# Antibody Fv variants against a HicB-like antitoxin

The target was HicB-like antitoxin of toxin-antitoxin system domain-containing protein.

Target sequence (residues cited without a prefix): MKFKVMLEPSEEGGFTVFVPSLPGCISEGDTLEEALKNIREAIELYLEPVEDDYIVHDKVIVRELEL

Starting Fv (heavy chain H: and light chain L:, each numbered sequentially): VH: QVQLVQSGAEVKKPGASVKVSCKASGYISEFMVINWVRQAPGQGLEWMGWILLLRGSADYAQKVQGRVTMTADTSTSTAYMDLRSLRSDDTAVYYCARMDYAAVIVAMDVWGQGTTVTVSS VL: DIVMTQTPLSLSVTPGQPASISCKSSQSLDDDFIGNDLYWYLQKPGQPPQLLIYEISNRFSGVPDRFSGSGSGTDFTLKISRVEAEDVGIYYCMQEMLIRLTFGQGTKVEIK

Structure prediction before any mutation:
Amino acid sequence: MKFKVMLEPSEEGGFTVFVPSLPGCISEGDTLEEALKNIREAIELYLEPVEDDYIVHDKVIVRELEL
Amino acid sequence: QVQLVQSGAEVKKPGASVKVSCKASGYISEFMVINWVRQAPGQGLEWMGWILLLRGSADYAQKVQGRVTMTADTSTSTAYMDLRSLRSDDTAVYYCARMDYAAVIVAMDVWGQGTTVTVSS
Amino acid sequence: DIVMTQTPLSLSVTPGQPASISCKSSQSLDDDFIGNDLYWYLQKPGQPPQLLIYEISNRFSGVPDRFSGSGSGTDFTLKISRVEAEDVGIYYCMQEMLIRLTFGQGTKVEIK
Repeated sequence: MKFKVMLEPSEEGGFTVFVPSLPGCISEGDTLEEALKNIREAIELYLEPVEDDYIVHDKVIVRELEL
Repeated sequence: QVQLVQSGAEVKKPGASVKVSCKASGYISEFMVINWVRQAPGQGLEWMGWILLLRGSADYAQKVQGRVTMTADTSTSTAYMDLRSLRSDDTAVYYCARMDYAAVIVAMDVWGQGTTVTVSS
Repeated sequence: DIVMTQTPLSLSVTPGQPASISCKSSQSLDDDFIGNDLYWYLQKPGQPPQLLIYEISNRFSGVPDRFSGSGSGTDFTLKISRVEAEDVGIYYCMQEMLIRLTFGQGTKVEIK
């Protein structure tokens, strides 16, 4: 799965990187290379299932919605 | 539904500057970029840079770095491209084109009509 | 910046015959997570460029199915299965990498 990124340079020489298709997936870096490394890690974390937290949240949400 | 309307043709002398406008109508997303692309007579397309319309952040192609400034007026949804220290080889048609990074199709799908800039003595 | 090299730079085609345009990038456009992209544009005489193909192979709205795009890595191709008179113009490939764009030199397609 591939994602488009929006890269915003700053006057201080850093970068902010957004993934518009993944709300809240944002990273920063002092160089372009660092910013790209950080956004790849952020995407991986965003997509990585957190089994215990995910299962607990899913079970709670599902049981509440089964009203 | 977005339309891009550019300012009219310009004739300039070497050493002057030119400011081309590109007014966007319709819905403007927070990730909408205006790209500036020029085309010298009989030549191919050359990307000059982009501006994020609602935030004013911009970046430029290396070839024009230092001579170009891209700005935006959010109250009028208008992007501007200011090219300074004009040379005869800056004679071209200048296009704006939108690319919305939040859209389903992320592409330059809407282009302005073009602005002819002629630089001559 | 990435250099995009098109071949041929000019084509003269009999109506109804196929045409094929090659586009090569100076580095791979492939990535595991971040979508770099390859586009094709047509500039008809006297007009602004218009989008034909996005994401290597997807036809934009209203583009006839005689146009097809393919490729990966550094090698990309636009094919026109049967050239028509309305297909005359200059075809450009374009890459997008980290919101920076680069065009190929263009391929002029004419009817002979």

All structures were modelled, and every effect on binding is a prediction, not a measurement.

## I to F at position L:34

L:I34 lay against target residues V5 and R40. Predictions placed the F mutant level with the starting design, which was retained. The ring kept V5 and exchanged R40 for L36 and I39, apparently an even trade.

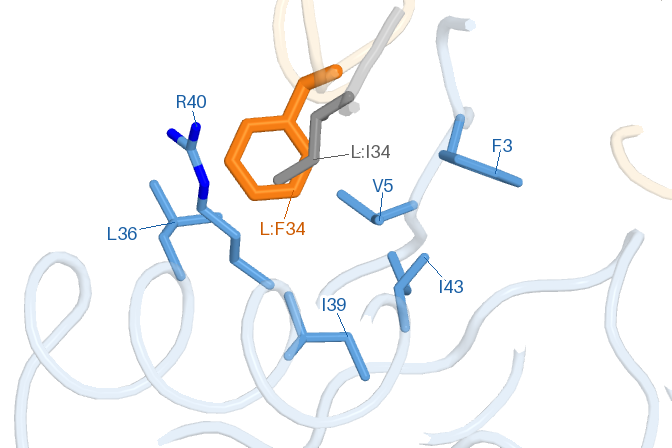
I to F at position L:34 near V5, L36, I39 and R40, with the old side chain gray, the new one orange and target residues blue. Throughout, dashed lines are the polar contacts of just the one model drawn; the discussion ignores those that don't recur across predictions.

## G to I at position L:35

L:G35 made a backbone-to-backbone hydrogen bond with F3. With I, predicted binding improved, and this became the best design so far. The bond survived, and the new side chain rested against K2, F3 and K4. The added burial probably outweighed losses nearby, including the hydrogen bond from L:Y39 to K4.

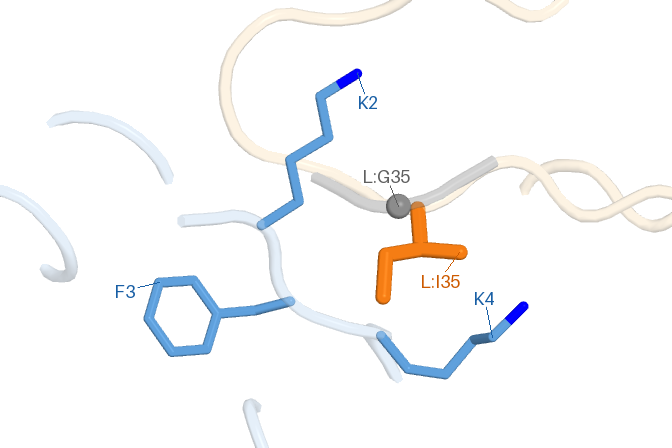
G to I at position L:35, with K2, F3 and K4.

## E to Q at position L:96

L:E96 formed a salt bridge with K4. Carrying Q, the modelled complex appeared about as stable as the best design so far, and E stayed. The amide hydrogen-bonded to K4, suggesting that a neutral polar partner sufficed here.

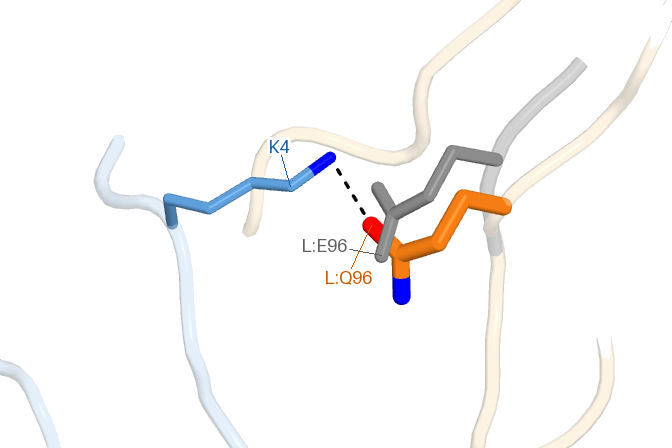
E to Q at position L:96, with K4.

## Y to L at position H:101

H:Y101 leaned on K4 and M6. With L, the predicted interface was far worse than that of the best design so far, and the replacement was dropped. The mutant could not be placed reliably on the target, so no contacts were available to explain the loss.

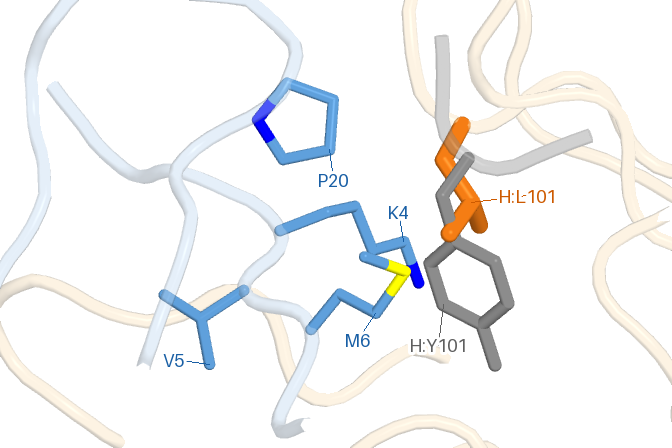
Y to L at position H:101, with K4, V5, M6 and P20.

## V to Y at position H:33, F to Y at L:33 and I to M at L:34

H:V33 touched M6, L:I34 touched V5, and L:F33 met R40 and E44 while pairing with the F3 backbone. The mutant's predicted grip was looser than before, and it was set aside. H:Y33 gained a hydrogen bond to the L7 backbone, L:Y33 gained one to E44, and L:M34 reached L36. However, H:W50 left P9 and L:L98 left target L32. The added bulk may have disturbed the fit, though no single replacement could be blamed.

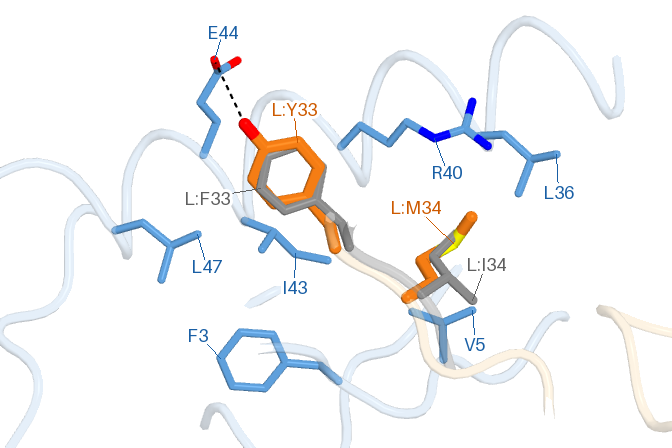
F to Y at position L:33 and I to M at L:34, with V5, L36, R40 and E44.

## I to P at position L:99

L:I99 contacted M6 and L7. Computation ranked the P mutant alongside the best design so far, so I remained. Proline kept L7 and reached target F15 and L32, but gave up M6, while L:L98 lost L32 and L36. Gains and losses plausibly cancelled.

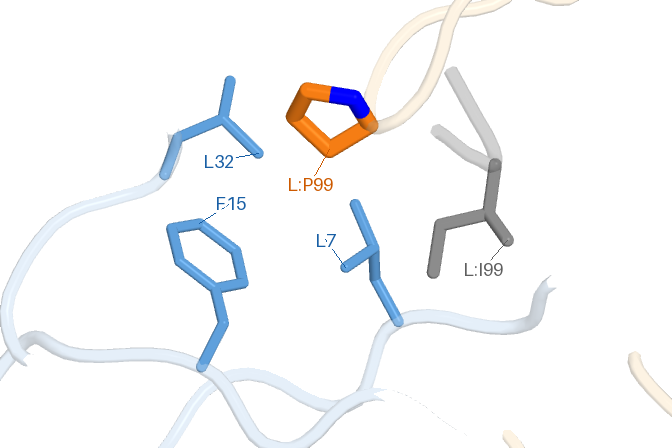
I to P at position L:99, with target L7, F15 and L32 and the old binder laid onto the new pose.

## Y to T at position H:101, V to I at H:106 and I to M at L:99

H:Y101 touched K4 and M6, H:V106 touched K4, and L:I99 touched M6 and L7. Predicted binding suffered greatly, and none of the replacements was kept. H:I106 still met K4, but H:T101 and L:M99 held only M6, and the salt bridge from L:D37 to K4 disappeared. Shortening H:101 was a plausible cause, although this mutant did not isolate it.

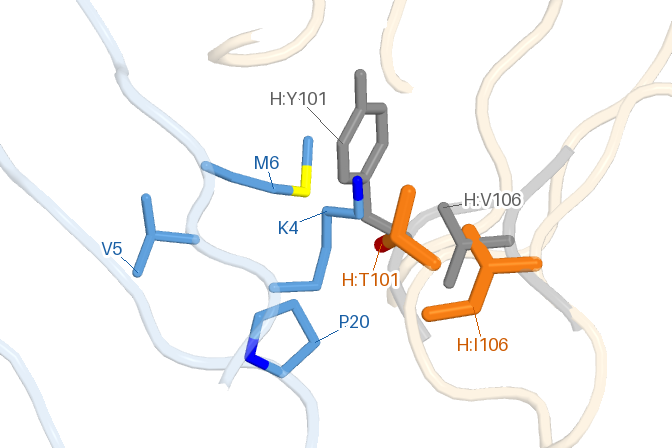
Y to T at position H:101 and V to I at H:106, with K4, V5, M6 and P20.

## Y to V at position H:101

Here the tyrosine against K4 and M6 was replaced alone. The modelled complex appeared far less stable than the best design so far, and Y stayed. Valine touched M6 and P20 but not K4, and H:W50 lost P9. A short, branched side chain probably could not span the surface that the ring had covered.

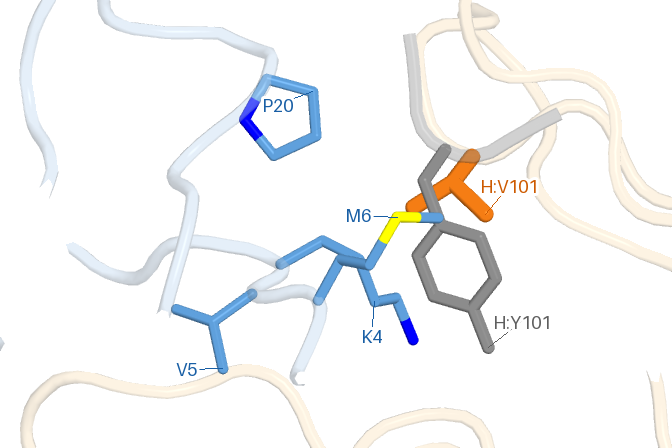
Y to V at position H:101, with K4, V5, M6 and P20.

## D to E at position L:32

L:D32 only grazed M1, K2 and R40. With E, the computed interface was likely equal to that of the best design so far, and D was retained. Glutamate merely brushed M1 and K2, consistent with a peripheral position contributing little.

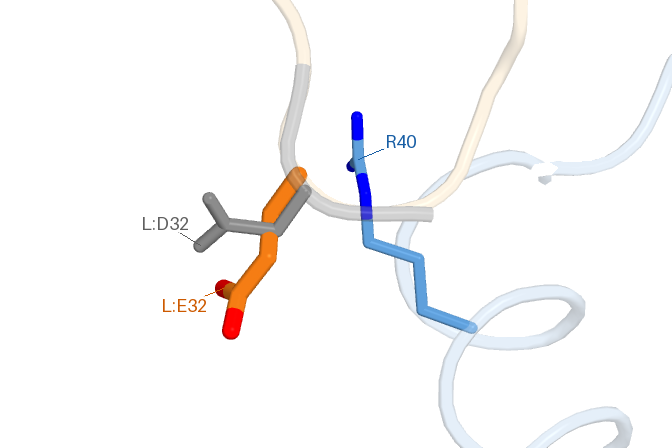
D to E at position L:32, with R40.

## F to I at position L:33

L:F33 rested on R40 and E44 and bonded to the F3 backbone. The I mutant's predicted grip was tighter than before, making it the best design so far. Isoleucine preserved the backbone bond and the E44 contact, and met I43 in place of R40. A compact aliphatic group may have fitted this helix face better than a ring.

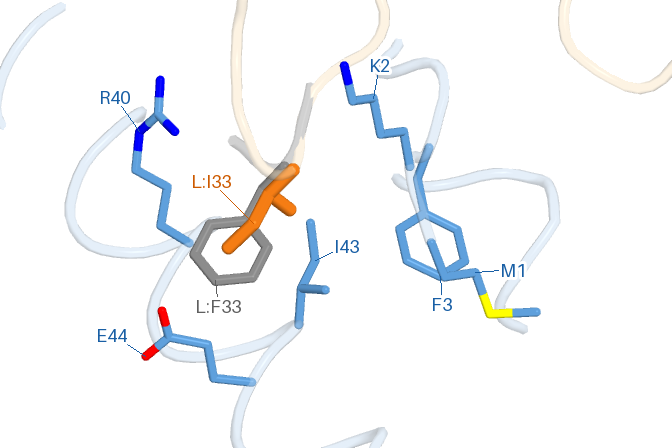
F to I at position L:33, with F3, R40, I43 and E44.

## D to K at position L:37

L:D37 formed a salt bridge with K4. Predictions put the K mutant far below the best design so far, and it was discarded. The new lysine hydrogen-bonded to the V5 backbone, but K4 lost its bridges to L:37 and L:E96 and its contact with H:Y101. A new bridge from L:E55 evidently did not compensate. Reversing the charge probably disrupted the acidic site around K4.

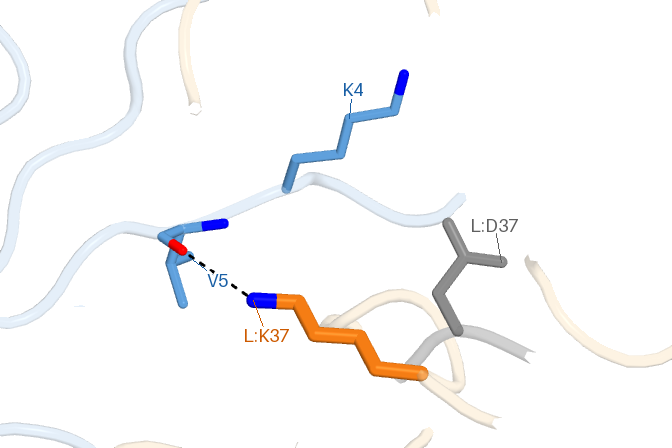
D to K at position L:37, with K4 and V5.

## F to Y at position H:31, I to F at L:33 and I to F at L:34

H:F31 covered M6, F18 and P20, the L:I33 side chain met I43 and E44, and L:I34 met V5 and R40. Binding was predicted to suffer, and the set was dropped. H:Y31 kept the same partners, L:F33 added packing against F3 and R40, and L:F34 reached L36 and I39, but L:D31 lost its salt bridge with R40. Undoing the favorable replacement at L:33 may have contributed.

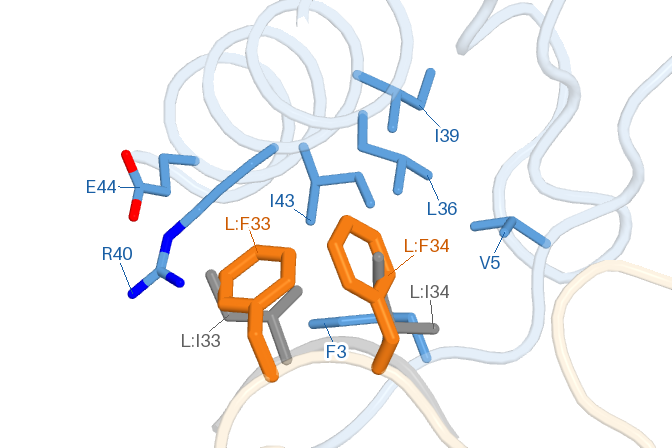
I to F at positions L:33 and L:34, with F3, V5, L36, I39, R40 and I43.

## Y to R at position H:101

H:Y101 still lay across K4 and M6. Carrying R, the modelled complex appeared about as stable as the best design so far, which kept Y. Arginine touched M6 and hydrogen-bonded to the V5 backbone, while L:Y39 regained its bond to K4. Its reach and these bonds may have offset the like charge near K4, which would explain why it fared better than the shorter residues.

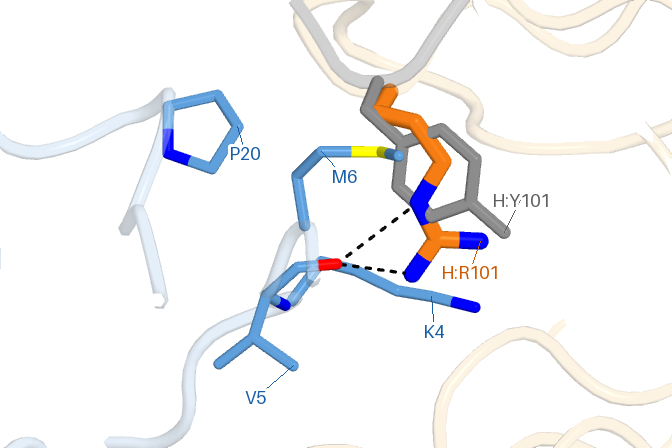
Y to R at position H:101, with K4, V5, M6 and P20.

## R to Y at position H:55, I to Y at L:33 and I to L at L:35

H:R55 formed a salt bridge with E8, the L:I33 side chain touched I43 and E44, and L:I35 lay along K2, F3 and K4. The computed interface was likely worse than that of the best design so far, and nothing was carried forward. L:L35 kept its predecessor's contacts and L:Y33 bonded to E44, but H:Y55 found no lasting partner. Losing the E8 bridge was one possible cause, and a ring at L:33 another.

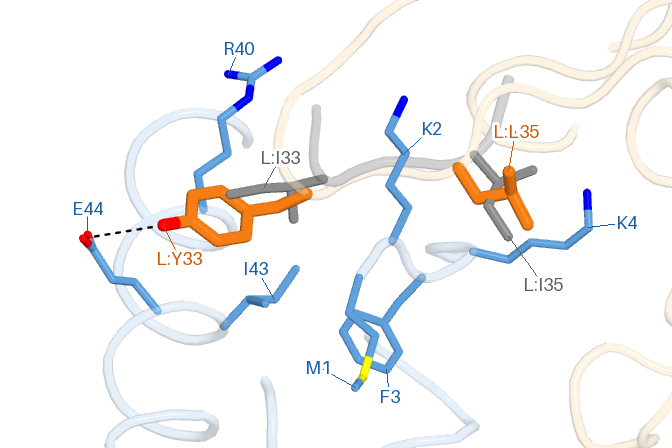
I to Y at position L:33 and I to L at L:35, with K2, F3, K4, R40, I43 and E44.

## V to G at position H:104, I to F at L:34 and I to T at L:99

H:V104 had no persistent target contact, L:I34 touched V5 and R40, and L:I99 now touched only M6. The mutant's predicted grip was tighter than before, and it became the best design so far. L:F34 added L36 and I39 while keeping V5 and R40, and L:T99 met L7 and hydrogen-bonded to its backbone. H:G104 still had no regular partner. Elsewhere, H:D59 reached P9 and L:I35 gained a backbone hydrogen bond to K4. Since F at L:34 had been neutral alone in the starting design, the gain probably depended on other replacements.

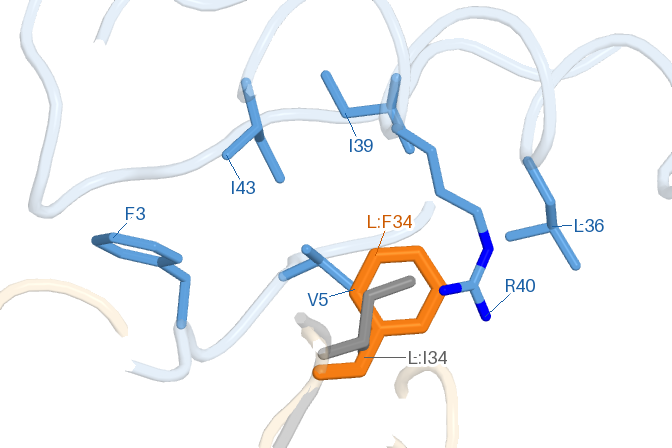
I to F at position L:34, with V5, L36, I39 and R40.

## D to E at position L:32, alongside L:I33 and L:F34

In this background, L:D32 formed a salt bridge with R40. Predictions placed the E mutant level with the best design so far, and D stayed. Glutamate lost the bridge and only skimmed M1 and K2, suggesting that this ion pair was dispensable, perhaps because L:D31 also engaged R40.

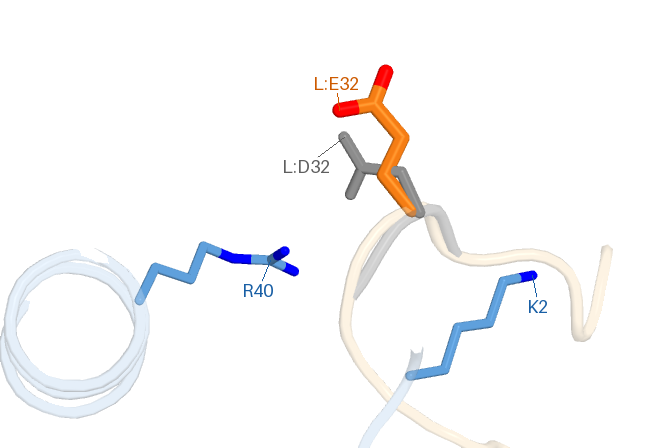
D to E at position L:32, with K2 and R40.

## What the target wanted from a binder

The best design overall carried H:G104, L:I33, L:F34, L:I35 and L:T99. It was predicted to bind far better than the start, with a confidently modelled interface.

Its sequence: VH: QVQLVQSGAEVKKPGASVKVSCKASGYISEFMVINWVRQAPGQGLEWMGWILLLRGSADYAQKVQGRVTMTADTSTSTAYMDLRSLRSDDTAVYYCARMDYAAGIVAMDVWGQGTTVTVSS VL: DIVMTQTPLSLSVTPGQPASISCKSSQSLDDDIFINDLYWYLQKPGQPPQLLIYEISNRFSGVPDRFSGSGSGTDFTLKISRVEAEDVGIYYCMQEMLTRLTFGQGTKVEIK

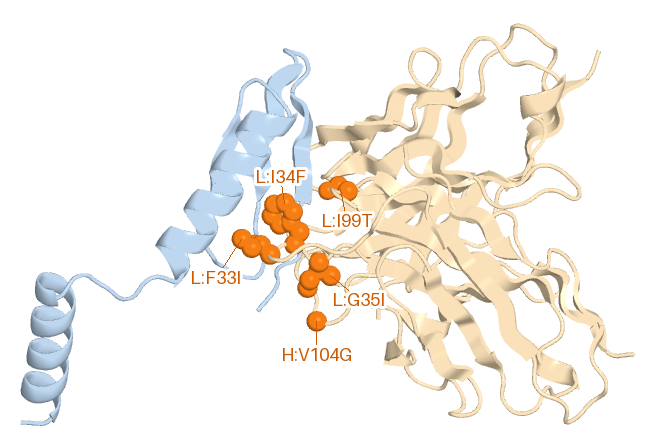
The whole final complex, with the target pale blue, the binder pale orange and side chains that differ from the start as orange spheres.

The predictions favored a light-chain loop that paired with the F3 backbone and offered hydrophobic side chains: I at L:35 along K2 to K4, and I rather than a ring at L:33 against I43. F at L:34, T at L:99 and G at H:104 were favored as a group.

Around K4, they favored an acid at L:37, accepted E or Q at L:96, and preferred a long side chain, Y or R, at H:101, reaching both M6 and the neighborhood of K4. H:F31 over M6, F18 and P20, the H:R55 bridge to E8 and the L:D31 bridge to R40 also supported the modelled interface, though none was tested alone.

The clearest things to avoid were a positive charge at L:37 and shorter aliphatic residues at H:101. Combinations that added several aromatic rings also lowered predicted binding, despite forming new contacts.